The target is an SH3b domain-containing protein.

Target sequence: MNRKLRRTLASAACALALAAGTLLGTAATAHADGHGSGWYGVWAANVNIRTGGEWCQIAPSVDRCPNVQAQVGAPRAVFVYCQVEGDQVVGGNPYWVWVATTDNTRGYMASYYLNNRTDWIDGLPLC

Starting minibinder sequence: QYPSDPAERERLRVEVRALLREYRAAGRAGDHAGADRVHDEIDRLYPSDVLSAILTDIINIGMQ

Co-folded model of the target and the binder:
Amino acid sequence: MNRKLRRTLASAACALALAAGTLLGTAATAHADGHGSGWYGVWAANVNIRTGGEWCQIAPSVDRCPNVQAQVGAPRAVFVYCQVEGDQVVGGNPYWVWVATTDNTRGYMASYYLNNRTDWIDGLPLC
Amino acid sequence: QYPSDPAERERLRVEVRALLREYRAAGRAGDHAGADRVHDEIDRLYPSDVLSAILTDIINIGMQ
């Protein structure tokens, strides 16, 4: 641990932006030991971070989560807490993630927009 | 309404998680009528404020 600033790479693009003095928003580990909760890059522009009522929390979708709290886009990252099957499939990916932006705005976004190769994120808990 | 006792809260979380598993399993199987029935059951069993509290606790525990 350590007080040391480290240059770390975002996975793909996003981990790079956060390493040395920009550790904030570093994407999840790039290791086979699972990615878990952590910072993930966002590859698309203007990705909506959404909230709504209880059914937004249970199975997110644009309709169930009508409130846009923020927009994020490449090369920014989001901190991903957990994942859940949505009521809407985006880009062939059925999962949505509960995230925080760097300014701590929280909400759901489609997992499709994360810089990650799989739909289900290994080591990330279910919401 | 939403109890203060941690053991009662855990029982509610277990109940809701079981219903959510049923809901999601129906959706994955393409059984949309079954998913709708579980949706309606959850809404019938838990008032909105109670359900919101249970779901918040589920998320917060999952983030630990």
């Amino acid at each position: 641990m350590n007080r040391k600033l480290r240059r770390t790479l975002a996975s793909a693009a996003c981990a790079l932006a956060l390493a040395a003095g920009t550790l904030l928003g570093t994407a999840a580990t790039a290791h086979a030991d699972g990615h878990g909760s952590g910072w993930y890059g966002v590859w698309a522009a203007n990705v909506n971070i959404r909230t709504g009522g209880e059914w937004c929390q249970i199975a997110p979708s644009v309709d169930r989560c009508p409130n846009v709290q923020a927009q994020v886009g490449a090369p920014r990252a989001v901190f991903v807490y957990c994942q859940v099957e949505g009521d809407q499939v985006v880009g062939g990916n059925p999962y949505w993630v509960w995230v925080a932006t760097t300014d701590n705005t929280r909400g759901y976004m489609a997992s499709y927009y994360l810089n990650n190769r799989t739909d289900w994120i290994d080591g990330l808990p279910l919401c | 309404q939403y109890p203060s006792d941690p053991a009662e809260r855990e029982r509610l979380r277990v109940e809701v998680r079981a219903l959510l598993r049923e809901y999601r399993a129906a959706g994955r199987a393409g059984d949309h009528a079954g998913a709708d029935r579980v949706h309606d059951e959850i809404d019938r069993l838990y008032p909105s404020d109670v359900l919101s509290a249970i779901l918040t606790d589920i998320i917060n525990i999952g983030m630990q």

The structures and binding effects described here, however plausible, are computed predictions rather than measurements.

## Trial 1: R24→N

The complex formed by the target and the binder bearing R24→N is predicted to be far looser than with the starting design, which remains the running best. In the binder's first helix, R24 hydrogen-bonds to the backbone of target I58. Asparagine is shorter and uncharged, and may be unable to hold that bond, though the variant yields no reliable bound structure to check.

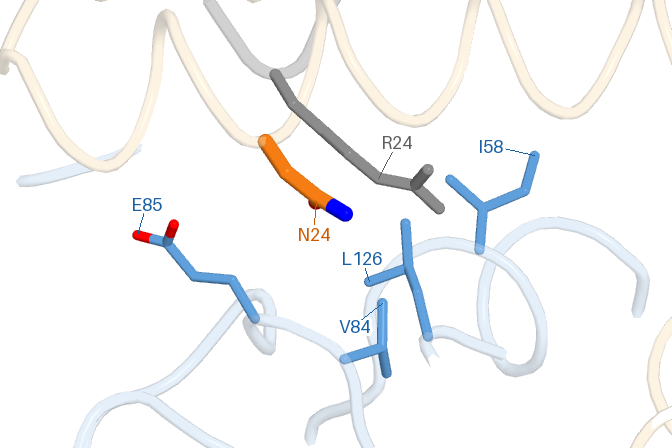
R24→N near target I58, V84, E85 and L126, with the old side chain gray, the new one orange and target residues blue. Each close-up shows one of several predicted models, with close polar atoms joined by dashes; the description keeps to bonds found in a majority of the models.

## Trial 2: D43→E

When D43→E is applied, predicted binding stays about the same, and the running best stands. D43, in the binder's second helix, hydrogen-bonds to target W55. Glutamate preserves the bond and also lies against the tryptophan. Either carboxylate can accept a hydrogen bond from the indole NH, and the added methylene seems to contribute little.

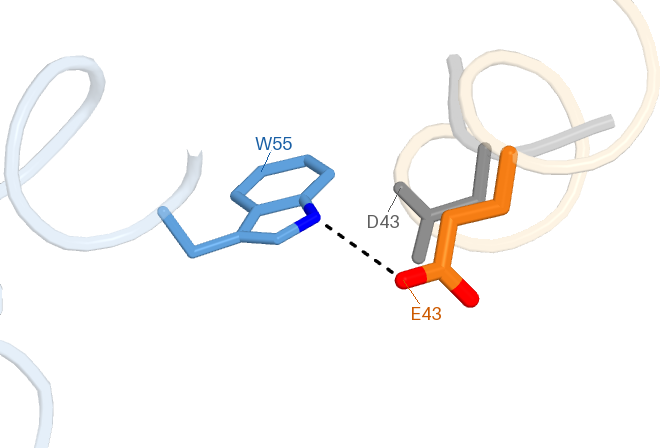
D43→E beside target W55.

## Trial 3: R24→M

If we introduce R24→M, we can expect much weaker binding, so arginine stays. Methionine has much of arginine's reach, but it has no charge and cannot donate a hydrogen bond to the backbone of target I58. The variant cannot be placed on the target with confidence, which suggests that length alone is insufficient here.

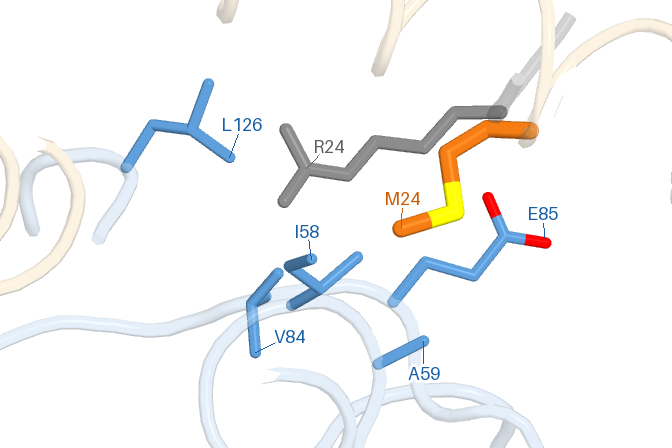
R24→M among target I58, A59, V84, E85 and L126.

## Trial 4: L51→F

The binder bearing L51→F is predicted to form a far looser complex than the running best, and is set aside. L51, in the binder's third helix, rests against target E54. Phenylalanine is also hydrophobic, but its broad, rigid ring may not fit the same space. Without a dependable model of this complex, crowding remains a conjecture.

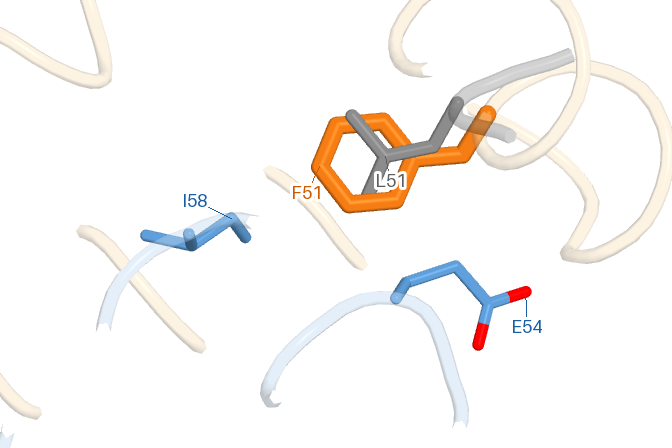
L51→F with target E54 and I58.

## Trial 5: H39→D

When H39→D is applied, the hold on the target is expected to weaken sharply, so histidine is retained. H39, in the binder's second helix, lies against target W55, whereas no clear binding arrangement emerges with aspartate. A small, strongly hydrated carboxylate is probably a poor substitute for a ring that covers part of the indole.

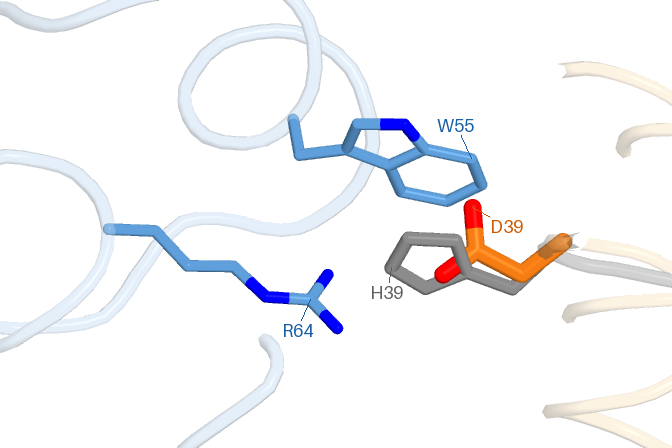
H39→D near target W55 and R64, with the variant laid onto the earlier design's pose.

## Trial 6: D43→S

If we introduce D43→S, the prediction is looser binding, and the running best keeps its aspartate. The hydrogen bond to target W55 disappears, and serine only grazes that residue. Since aspartate and glutamate both make the bond and perform alike, the position appears to need an acceptor with more reach than serine's hydroxyl.

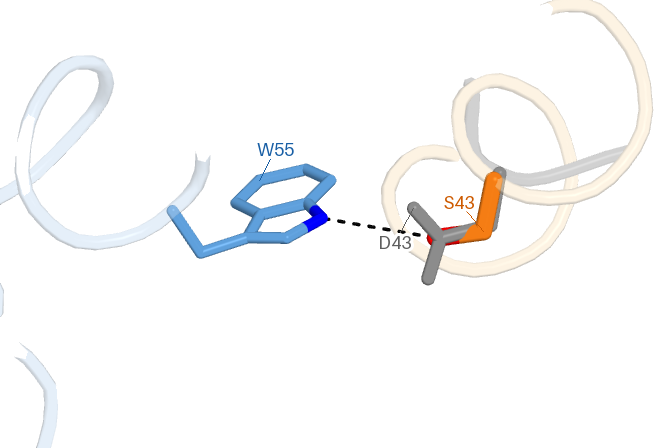
D43→S beside target W55.

## Trial 7: H39→M

The complex with the binder bearing H39→M is computed to be looser than with the running best, and the change is dropped. Methionine leans on target W55 just as histidine does, so the contacts alone do not explain the loss. A flexible chain may imitate a flat ring only partly, while still suiting the indole better than aspartate.

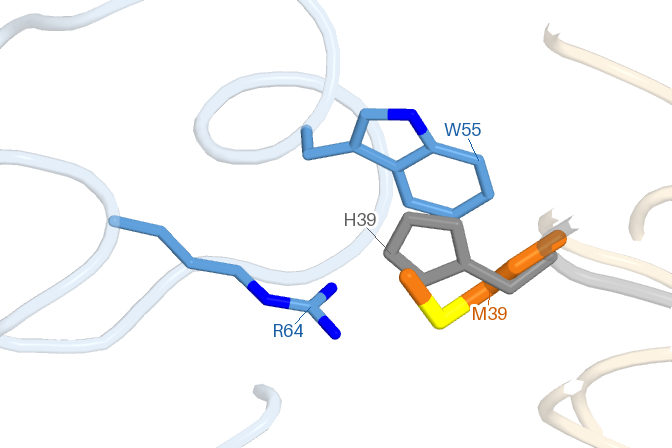
H39→M with target W55 and R64.

## Trial 8: R24→H

When R24→H is applied, binding is predicted to strengthen, and this variant becomes the running best. Where arginine bonds to the backbone of target I58, histidine bonds to the backbone of target E85 and settles against that residue.

Other contacts shift too. Binder R17 now meets target L126 and hydrogen-bonds to its backbone, binder L20 reaches target W55, and binder R28 stops packing against target E85. The compact ring, able both to bond and to pack, may let the first helix seat more favorably.

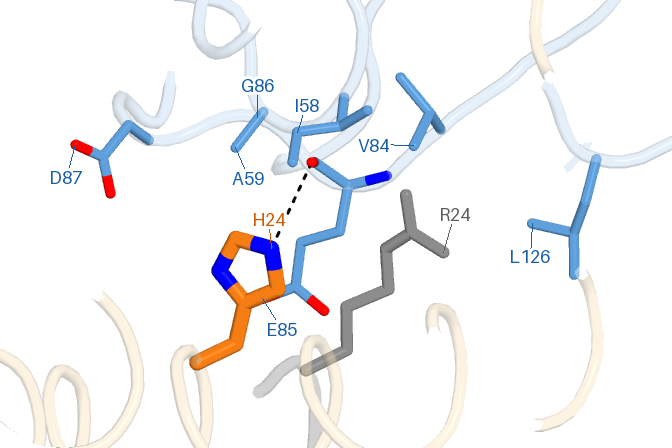
R24→H among target I58, A59, V84, E85, G86, D87 and L126.

## Trial 9: H24→Q

If we introduce H24→Q, we can expect far looser binding, so H24 is carried forward. Glutamine can often mimic histidine's hydrogen bonds, but here no credible complex is obtained to replace the one in which the ring engages target E85. Together with the asparagine result, this suggests that a neutral amide donor is not enough.

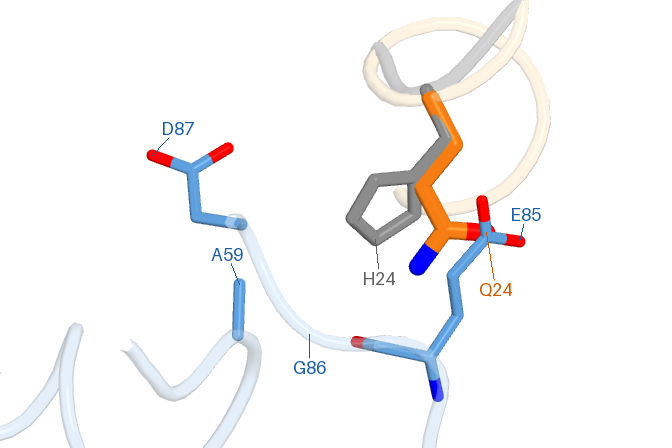
H24→Q near target A59, E85, G86 and D87, with the variant superimposed on the earlier design's pose.

## Trial 10: L20→I

The complex formed with the binder bearing L20→I is predicted to be far tighter, making this variant the running best. Leucine at this first-helix position touches target W55 and I58, while isoleucine touches only I58. A turn away, binder H24 adds a hydrogen bond to the backbone of target I58 and a contact with target A59, and binder R28 again lies against target E85.

Meanwhile, binder R17 releases target L126, and the binder's own I58 leaves target C127. Because the two side chains are isomers, the gain probably comes from shape: branching nearer the backbone may help the neighboring polar groups meet their partners.

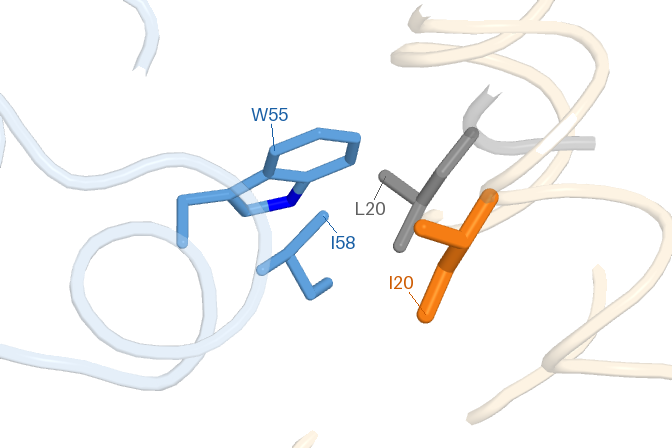
L20→I beside target W55 and I58.

## Trial 11: G62→A

When G62→A is applied, the modelled association strengthens, and the change joins the running best. Near the end of the binder's third helix, glycine only brushes target P125 and L126. Alanine nestles against target C82 and C127, and binder M63 gains contact with target W98. The methyl group plausibly fills a small nonpolar gap, and alanine's greater helix propensity may also steady this end of the binder.

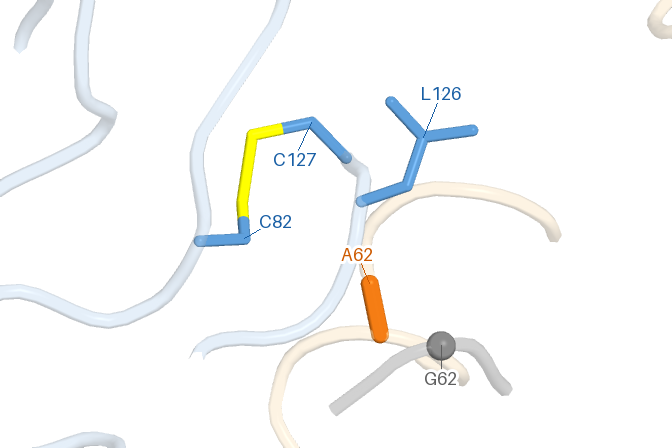
G62→A with target C82, L126 and C127.

## Trial 12: Y23→N

If we introduce Y23→N, predicted binding holds roughly steady, and the running best keeps tyrosine. Y23, in the binder's first helix, lies against target W55 and D87 and hydrogen-bonds to target R64 and D87. Asparagine retains only the W55 contact, while binder H24 loses its touch on target A59 and its bond to the E85 backbone. The contacts do not explain why this costs so little, although exposed hydrogen bonds often offer scant advantage over bonds to water.

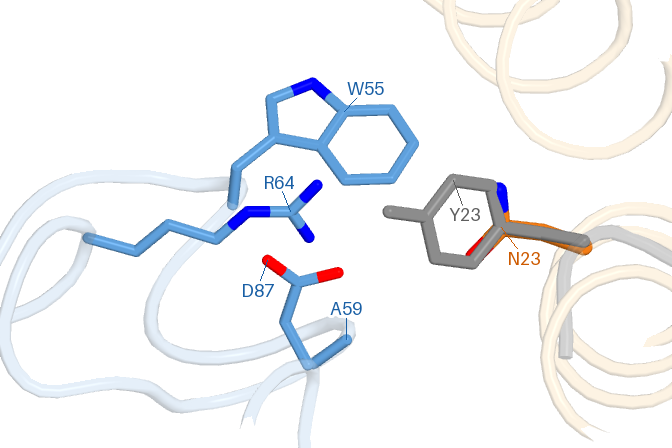
Y23→N among target W55, A59, R64 and D87.

## Trial 13: R21→A

The complex with the binder bearing R21→A is predicted to be about as tight as with the running best, so the change is not kept. Neither side chain at this first-helix position makes lasting contact with the target, which probably accounts for the tolerance. Binder R17 gains a hydrogen bond to the backbone of target L126, without evident benefit.

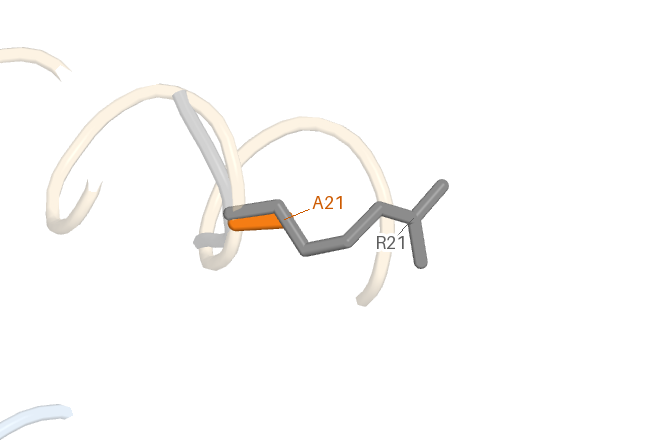
R21→A, with no target residue close enough to be drawn.

## Trial 14: A62→L

When A62→L is applied, affinity is expected to remain essentially unchanged, and alanine stays. Leucine preserves the contacts with target C82 and C127 and extends to P125. Binder M63 also reaches target R106, and binder R17 bonds to the backbone of target L126. There is apparently room for a larger group, but a methyl seems to supply most of the advantage over glycine.

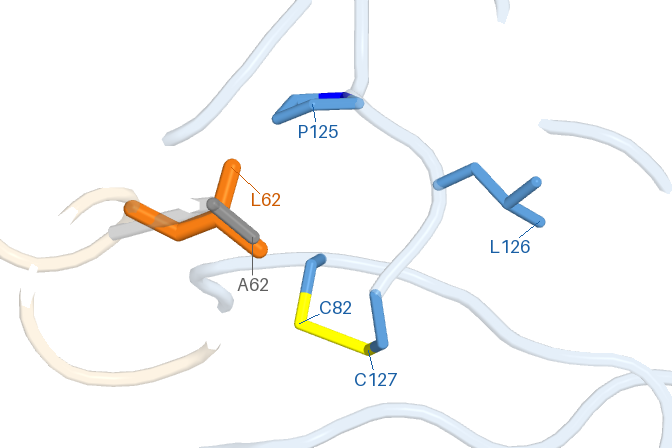
A62→L with target C82, P125, L126 and C127.

## Trial 15: I59→M

If we introduce I59→M, we can expect much the same binding, which leaves the running best in place. I59, in the binder's third helix, sits against target Q57, C82 and W98. Methionine covers the same residues and adds C127. The extra contact may be offset by the cost of ordering a more flexible side chain.

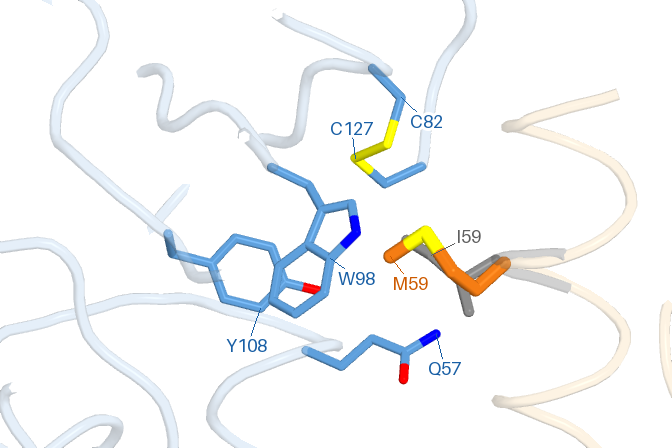
I59→M among target Q57, C82, W98, Y108 and C127.

## Trial 16: H24→K

The binder bearing H24→K is computed to bind about as tightly as the running best, which keeps histidine. Lysine reproduces the hydrogen bonds to the backbone of target I58 and E85, as well as the packing against A59 and E85. A ring therefore seems unnecessary. What lysine shares with histidine and arginine is a nitrogen donor that can carry positive charge, a natural partner for backbone carbonyls near an acidic residue.

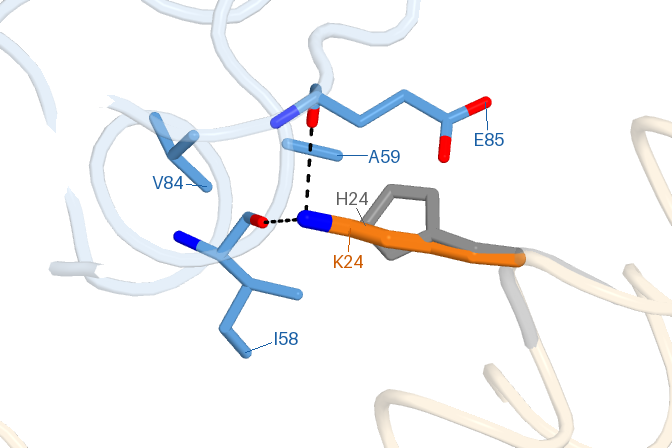
H24→K near target I58, A59, V84 and E85, with the old binder laid onto the new pose.

## Trial 17: H24→D

When H24→D is applied, binding is predicted to weaken greatly, and the change is rejected. Histidine bonds to the backbone of target I58 and E85, but a carboxylate has no hydrogen to offer their carbonyls and may be repelled by the E85 side chain. This is an inference from chemistry, since the variant's placement on the target is uncertain.

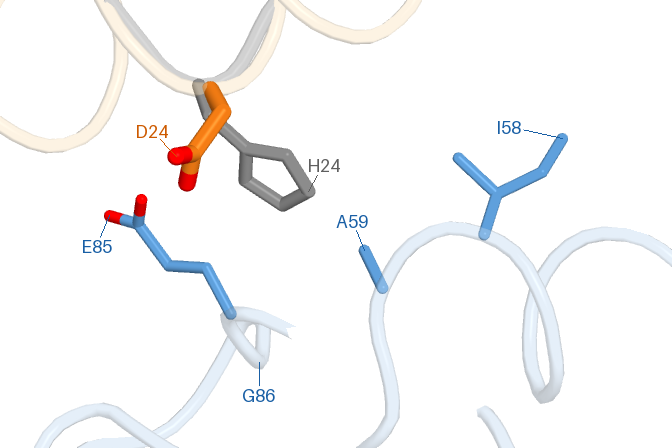
H24→D near target I58, A59, E85 and G86, with the variant overlaid on the earlier design's pose.

## Trial 18: Y23→H

If we introduce Y23→H, the prediction is little change in binding, and tyrosine remains. Histidine stays against target W55 but gives up tyrosine's interactions with target R64 and D87, and binder H24 loses its bond to the backbone of target E85. As with asparagine, the polar contacts of tyrosine appear dispensable, at least while the W55 contact survives.

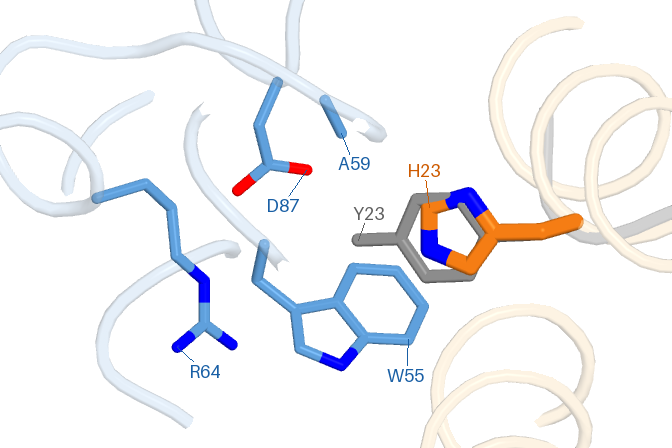
Y23→H among target W55, A59, R64 and D87.

## What the target asks of a binder

The best design in the series carries L20→I + R24→H + G62→A and is predicted to bind far more tightly than the starting design, through a confidently modelled interface.

Final sequence: QYPSDPAERERLRVEVRALIREYHAAGRAGDHAGADRVHDEIDRLYPSDVLSAILTDIINIAMQ

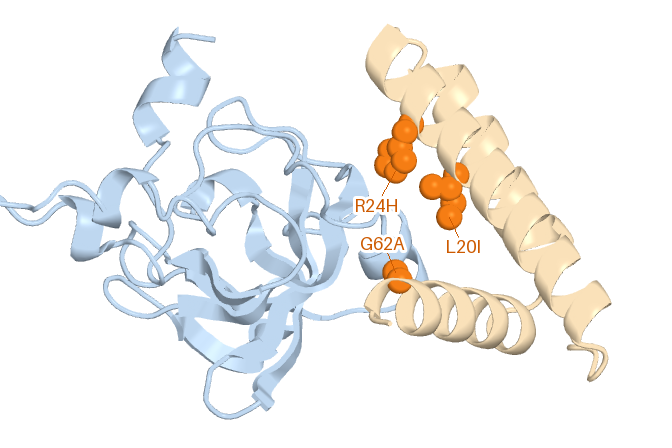
The whole final complex, with the target pale blue, the binder pale orange and the side chains that differ from the start as orange spheres.

The predictions favor a binder that surrounds the target's helical E54, W55, Q57 and I58 and reaches out to E85 and C82. On the binder's first helix, they favor isoleucine over leucine at position 20, against target I58. Position 24 does best with histidine or lysine bonding to the target backbone, with arginine behind histidine; asparagine, glutamine, methionine and aspartate are to be avoided. Positions 21 and 23 accept the replacements tried.

On the second helix, the predictions favor attention to target W55: histidine at binder position 39 rather than methionine or, especially, aspartate, and a carboxylate at 43 rather than serine. On the third, they favor leucine over phenylalanine at 51, either isoleucine or methionine at 59, and alanine or leucine over glycine at 62. The salt bridge from binder R28 to target E85 and the hydrogen bond from binder S48 to target E54 appear in both the starting and final models, but their worth is untested. Overall, the predictions favor matched shape and well-placed donors and acceptors, with little reward for added bulk once a surface is covered.